Residue replacements in a nanobody designed against a Zoogloea CHRD domain-containing protein

Target, a CHRD domain-containing protein from Zoogloea: MNRQAGFPWLLAGVLSLSAPLAQADLLVYSADLTPEITGATGSGTATVTIDTVLHSMLVNVVFSGLSGVTTAAHIHCCTAVPGTGTAGVATQTPTFSGFPGGVSAGTYLNTFDLTLPGSWNTTFVNNNGGTPALAEVVLLAGLEDERTYLNIHTNLFPGGEIRGFLVRNVAEPGSMALLGLAVSGLMITRRRGLKPLPDPRPGASAAPAGA

Starting nanobody, numbered sequentially along the chain: QVQLVESGGGPVEAGGSLRLSCAASGRTSNYLFMAWFRQAPGKEREFLSVLLWVVGFTSIADSVKGRFTMSRDPAKITVYLQMNGLKPEDTAVYYCAATAFAGFNGLPSPKSYDDWGQGTQVTVSS

In silico complex, binder last:
Amino acid sequence: MNRQAGFPWLLAGVLSLSAPLAQADLLVYSADLTPEITGATGSGTATVTIDTVLHSMLVNVVFSGLSGVTTAAHIHCCTAVPGTGTAGVATQTPTFSGFPGGVSAGTYLNTFDLTLPGSWNTTFVNNNGGTPALAEVVLLAGLEDERTYLNIHTNLFPGGEIRGFLVRNVAEPGSMALLGLAVSGLMITRRRGLKPLPDPRPGASAAPAGA
Amino acid sequence: QVQLVESGGGPVEAGGSLRLSCAASGRTSNYLFMAWFRQAPGKEREFLSVLLWVVGFTSIADSVKGRFTMSRDPAKITVYLQMNGLKPEDTAVYYCAATAFAGFNGLPSPKSYDDWGQGTQVTVSS
Repeated sequence: MNRQAGFPWLLAGVLSLSAPLAQADLLVYSADLTPEITGATGSGTATVTIDTVLHSMLVNVVFSGLSGVTTAAHIHCCTAVPGTGTAGVATQTPTFSGFPGGVSAGTYLNTFDLTLPGSWNTTFVNNNGGTPALAEVVLLAGLEDERTYLNIHTNLFPGGEIRGFLVRNVAEPGSMALLGLAVSGLMITRRRGLKPLPDPRPGASAAPAGA
Repeated sequence: QVQLVESGGGPVEAGGSLRLSCAASGRTSNYLFMAWFRQAPGKEREFLSVLLWVVGFTSIADSVKGRFTMSRDPAKITVYLQMNGLKPEDTAVYYCAATAFAGFNGLPSPKSYDDWGQGTQVTVSS
């Protein structure tokens, strides 16, 4: 059976920026948080960054407009179908350590050591091989297949008020970096043939008179 | 369906090293788990290691941690088991296994894996 690369495009010729080994240590996932159930309000964003060498998980959440007040937040894994359904808690219980409670809006930033049992829900670990190391394998698989979501629980919606399935952030930062390098190279070439524009110093008017 | 072919087994003296290979072909997915198991005569299959293909992330069983490592070559669609410091008790048939993300019955369980290679014999002499 022939495997087709499926990419006749010249993008395959991009230098070392497409080297998968350089990107395998730091995996970034993001989600928009939206209502889980009718009657729930609120919105937010989540970014989860896993360093596969250090076994760390950085969780960054911003949220607002909740109908209730916060009681917990978790990552849940793994739904039976990508992008839908519900799953049990994968991460620290009763909630992410330091997650703001009793509020309808807030921010959260914390880093978890995935080698420690305390970073995990005990049932998740036991159901997925009995160790934090195997739990990390399963969590990464769920993250890569869009079967893992982050949610925020409130007093009005104890099963969760807002959530989002986490999706891998790929390619776009590297592509923008390549565009940035190309633009910078053009700027350097232009400056070789052109004099710099006047510096807009304080007290000097740089506004042209009509035109 | 994934098709798996192991190679690289054989006789080796105690303290020696072997590198097993498992080439995967057929339909692949970004979330394929590949694992190594072994089975000594009269014993159940023992989990050794698992690799999450899409990112190359691995976990090694405690019984062989420090001696065995798992890796991949994505260009060849192949996983490896590097076995160092081999002992007579490592004598077994070594199996490569694979599964899709669905059917999480615990990654150390042989029942979690849909596809198996034929096995390759490793014999460690004293």

All structures and effects on binding described here are computational estimates, not measurements.

1. Binding under G26->T and L52->W is predicted to be severely impaired relative to the parent, meaning the best design so far. Binder G26 in CDR1 makes no stable contact, while L52 in CDR2 rests against target L140 and A141. The variant cannot be placed reliably, possibly because tryptophan is too bulky to fit against this helix.

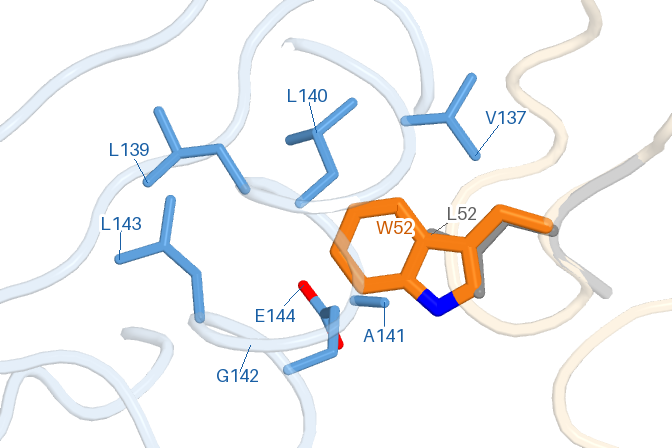
L52->W overlaid on the parent's pose near target L140 and A141, with the old side chain gray, the new one orange and target residues blue. These views use one predicted model apiece and draw its polar contacts as dashes; some don't hold up in repeat predictions, and the text doesn't count them.

2. The binder bearing F33->G and L107->W greatly underperforms the parent in the predictions. Glycine gives up the contacts of the CDR1 ring with target V137 and A141. In CDR3, tryptophan keeps target V137 and V138 but loses L134. The binder docks differently, perhaps because two hydrophobic supports change at once.

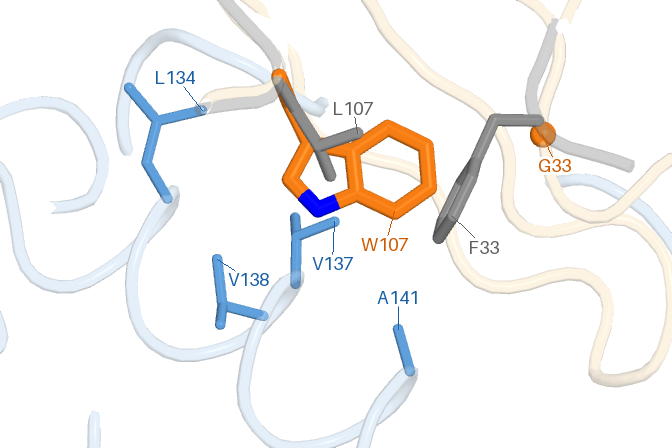
F33->G and L107->W near target L134, V137, V138 and A141, with the parent overlaid on the variant's pose.

3. The modelled effect of R27->Q and F57->Y is to reduce binding sharply. Binder position 27 in CDR1 has no lasting contact either way. In CDR2, tyrosine retains the phenylalanine's target partners, T52, H55, E136, V137 and L140, and adds a hydrogen bond to E136 as the pose shifts. That bond may not repay the cost of stripping water from the hydroxyl.

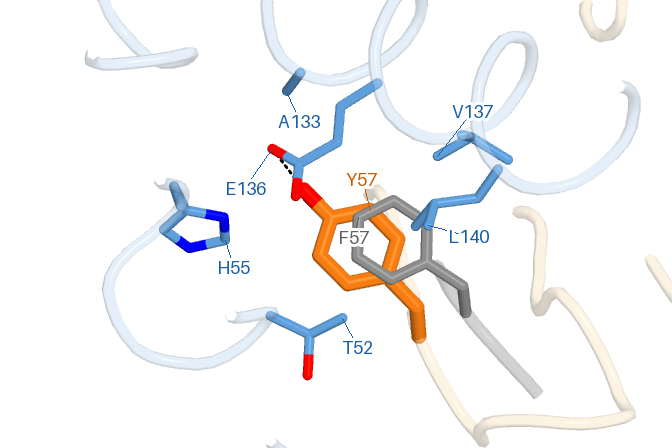
F57->Y among target T52, H55, E136, V137 and L140.

4. With F104->Q, L107->G and P108->V, all in CDR3, the binder ends up with far worse predicted binding. The pose moves, glutamine grazes target N127 and N128, and valine keeps the proline's contacts with target G129 and L134. Glycine forfeits the leucine's packing against target L134, V137 and V138, a plausible but unisolated cause.

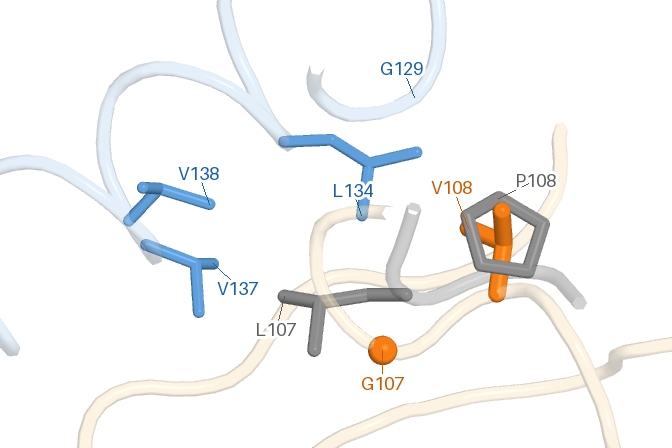
L107->G and P108->V beside target G129, L134, V137 and V138.

5. Given F57->K and F101->W, binding is expected to be greatly diminished. Lysine hydrogen-bonds to the backbone of target T52 but packs only against L140, and in the shifted pose binder V50 loses target V137. Tryptophan extends the CDR3 contact with target R147 to C78, A141 and G142, apparently too little to offset the lost ring.

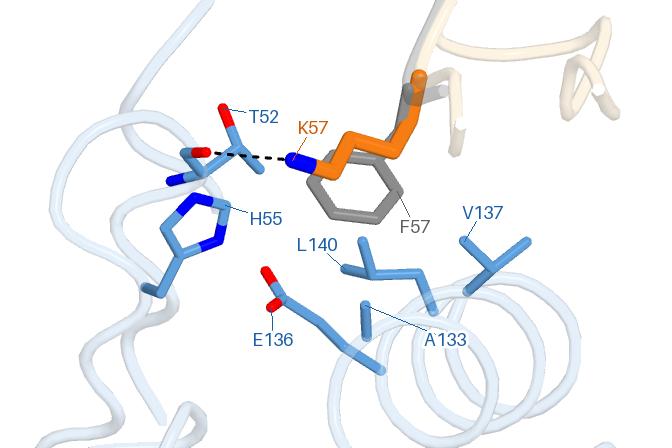
F57->K near target T52, H55, V137 and L140.

6. The complex formed with the binder bearing F101->R and N105->R is predicted to be tighter than with the parent. The pose shifts, binder position 101 loses its packing against target R147, and neither CDR3 arginine makes a persistent contact. The contacts do not explain the gain. Both replacements are carried forward.

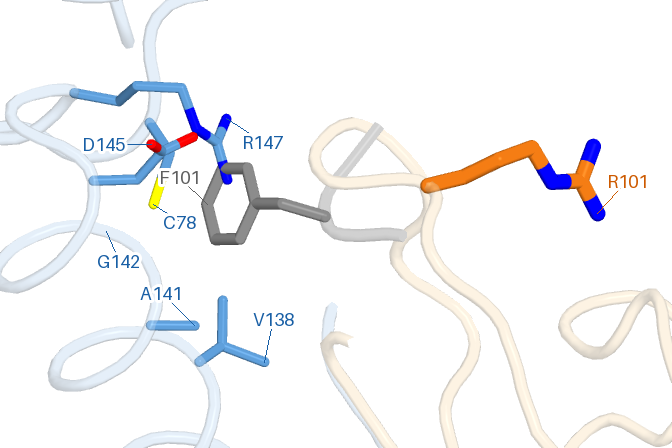
F101->R near target C78, D145 and R147.

7. Predicted binding under F57->S, A102->E and R105->L is heavily impaired. Serine only brushes target V137 and L140, and binder V50 loses target V137, although binder S59 gains target L134. In CDR3, L105 stays unengaged, while E102 forms a salt bridge with target R147 but approaches the negatively charged D145. Lost aromatic packing and charge repulsion may both contribute.

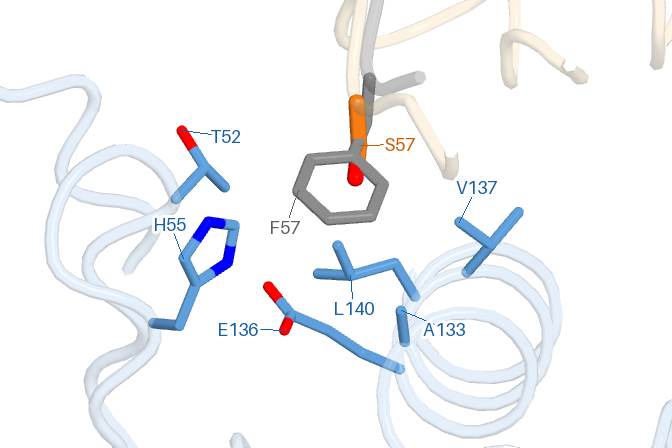
F57->S near target H55, E136, V137 and L140.

8. The binder bearing F33->V, R105->F and P108->L is computed to fall far short of the parent. Valine loses target V137 and scarcely reaches A141, phenylalanine skims target N128, and leucine keeps the proline's partners. As the pose shifts, binder L32 meets target D145, binder V54 leaves target E144, and binder R101 nears the like-charged target R147. Valine may be too short to replace the ring.

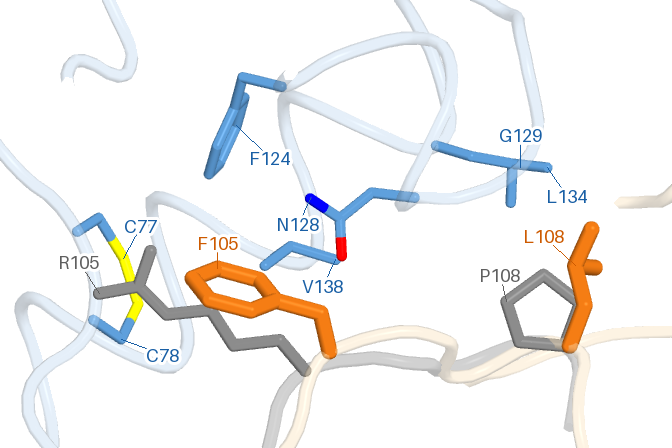
P108->L and R105->F near target N128, G129 and L134, with the parent overlaid on the variant's pose.

9. What L32->M and V54->S do to predicted binding is essentially nothing, and the parent is kept. In CDR1, methionine trades a faint contact with target A141 for packing against D145. In CDR2, serine lies against target E144 as valine does, suggesting tolerance for a small polar residue. The pose adjusts, bringing binder R105 onto target N127.

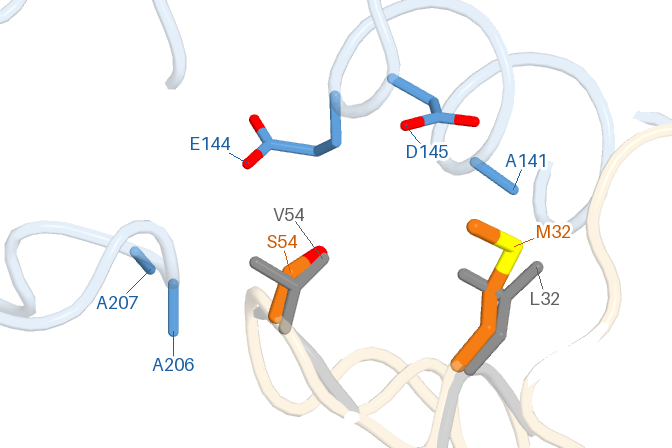
V54->S and L32->M beside target A141, E144 and D145.

10. As for V54->N, R105->L and L107->Y, the binder ends up binding much worse in the model. Asparagine hydrogen-bonds to target E144, L105 lightly meets target N128 and V138, and binder A102 gains target D145. Like tryptophan earlier, tyrosine keeps target V137 and V138 but loses L134, suggesting that large rings fit poorly here.

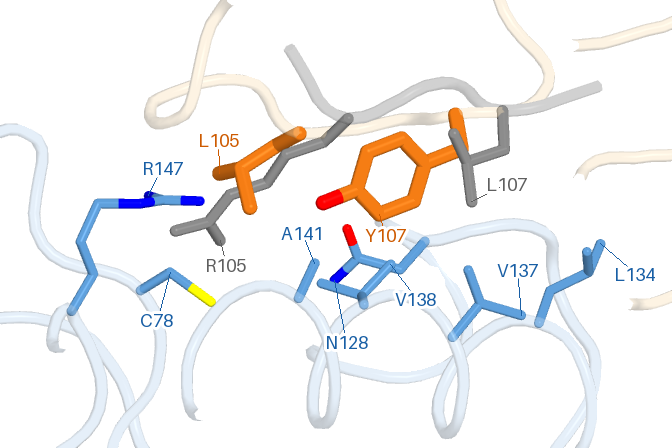
L107->Y and R105->L near target N128, L134, V137 and V138.

11. Given F33->I, S59->L and P108->I, much weaker binding is expected. Leucine firms up the marginal CDR2 contacts with target A133, L134 and V137, and binder L32 settles against target A141 and D145. However, binder positions 33, 108 and 54 lose target V137, G129 and E144, respectively. The added packing seems not to compensate.

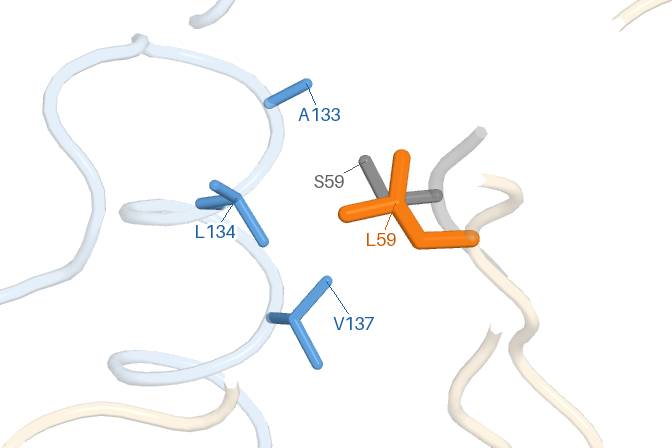
S59->L beside target A133, L134 and V137.

12. The complex with the binder bearing V50->F and V55->Y is predicted to be far looser. In the parent's CDR2, V50 touches target V137, and V55 touches target L27 and E144. The variant has no dependable pose, so crowding by the two larger rings is only a conjecture.

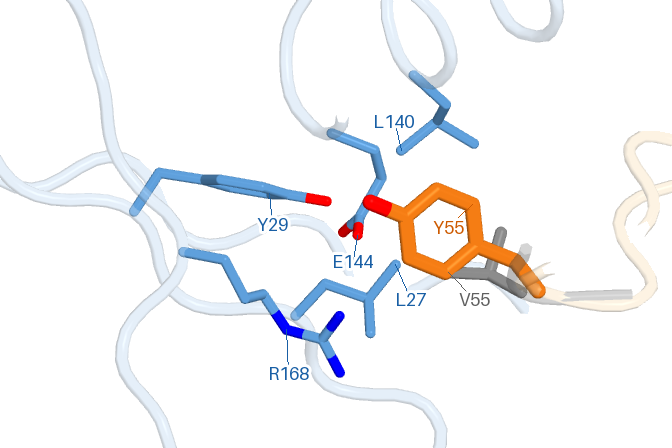
V55->Y overlaid on the parent's pose near target L27, Y29 and E144.

13. Computed binding under L52->M, F57->M and P108->G is strongly impaired. In the parent, these residues span the site, including target A141, L140, H55 and L134, but the variant's placement is uncertain. All three replacements add flexibility, which may cost the binder a preformed fit.

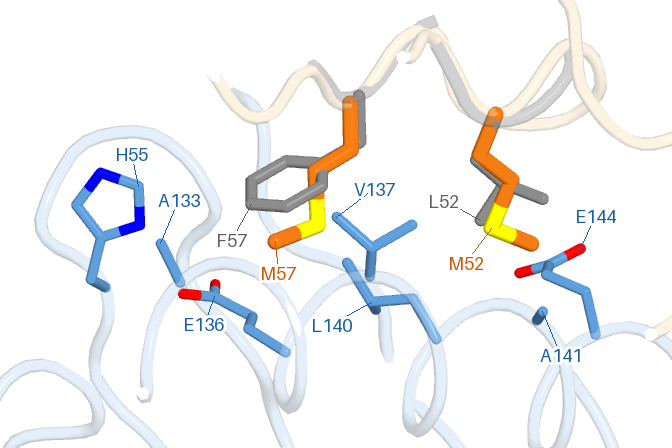
F57->M and L52->M overlaid on the parent's pose near target H55, L140 and A141.

14. The binder bearing A102->L, F104->P and G106->A is predicted to outperform the parent. Where binder A102 only grazes target R147, leucine packs against C78, A141 and R147. Binder A106 gains target N128, while position 104 still has no stable contact. Added packing and a stiffer CDR3 may both help, though their shares cannot be separated. All three replacements are carried forward.

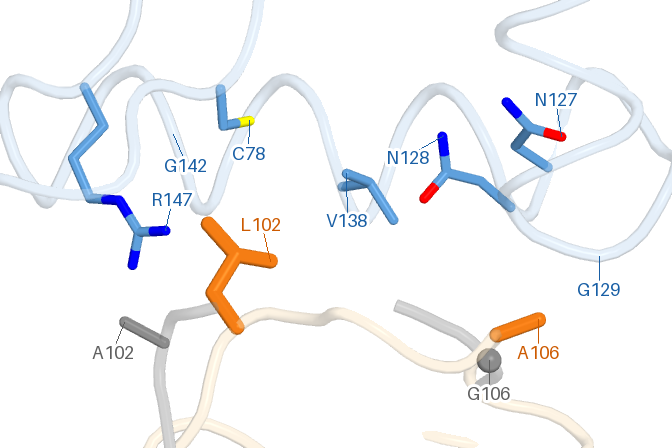
A102->L and G106->A near target C78, N128 and R147.

15. The predicted effect of L52->I and A106->T is to reduce binding. Isoleucine adds target V137 to L140 and A141, but threonine exchanges packing against target N128 for glancing contacts with N127 and G129. The pose shifts, and binder V54 loses target E144. Branching close to the backbone may fit less well at either position.

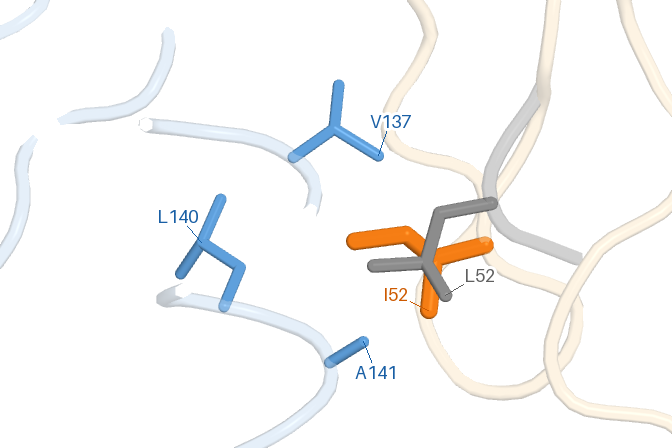
L52->I beside target V137, L140 and A141.

The best design carries F101->R, A102->L, F104->P, N105->R and G106->A, all in CDR3. It is predicted to bind far better than the starting nanobody, with a confidently modelled interface.

Final sequence: QVQLVESGGGPVEAGGSLRLSCAASGRTSNYLFMAWFRQAPGKEREFLSVLLWVVGFTSIADSVKGRFTMSRDPAKITVYLQMNGLKPEDTAVYYCAATARLGPRALPSPKSYDDWGQGTQVTVSS

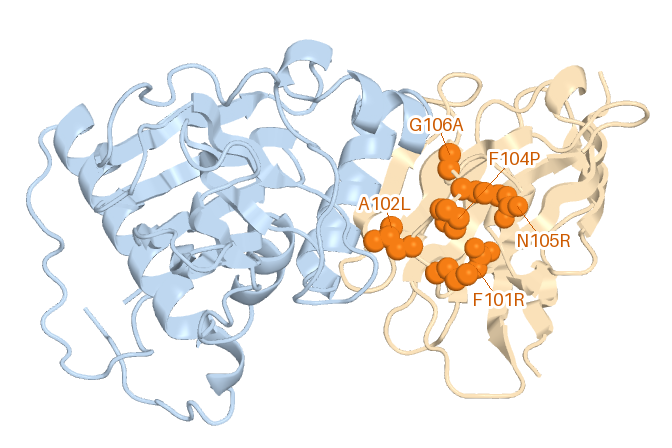
The final complex, with the target pale blue, the binder pale orange and side chains that differ from the start as orange spheres.

The predictions favor close hydrophobic packing along the target helix bearing L134, V137, L140 and A141. On the binder, this means phenylalanine at 33 and 57, leucine at 52 and 107, valine at 50 and 55, and proline at 108, supported by framework F47. They also favor a CDR3 with leucine at 102 reaching target C78 and R147 and alanine at 106 against target N128, accompanied by R101, P104 and R105, which lack stable contacts. Binder position 54 appears to accept valine or serine.

Because every trial combines replacements, these preferences are inferences. The predictions argue against removing the rings at binder 33 and 57, putting large aromatics at 50, 52, 55 or 107, or trading fitted nonpolar packing for a hydrogen bond or salt bridge.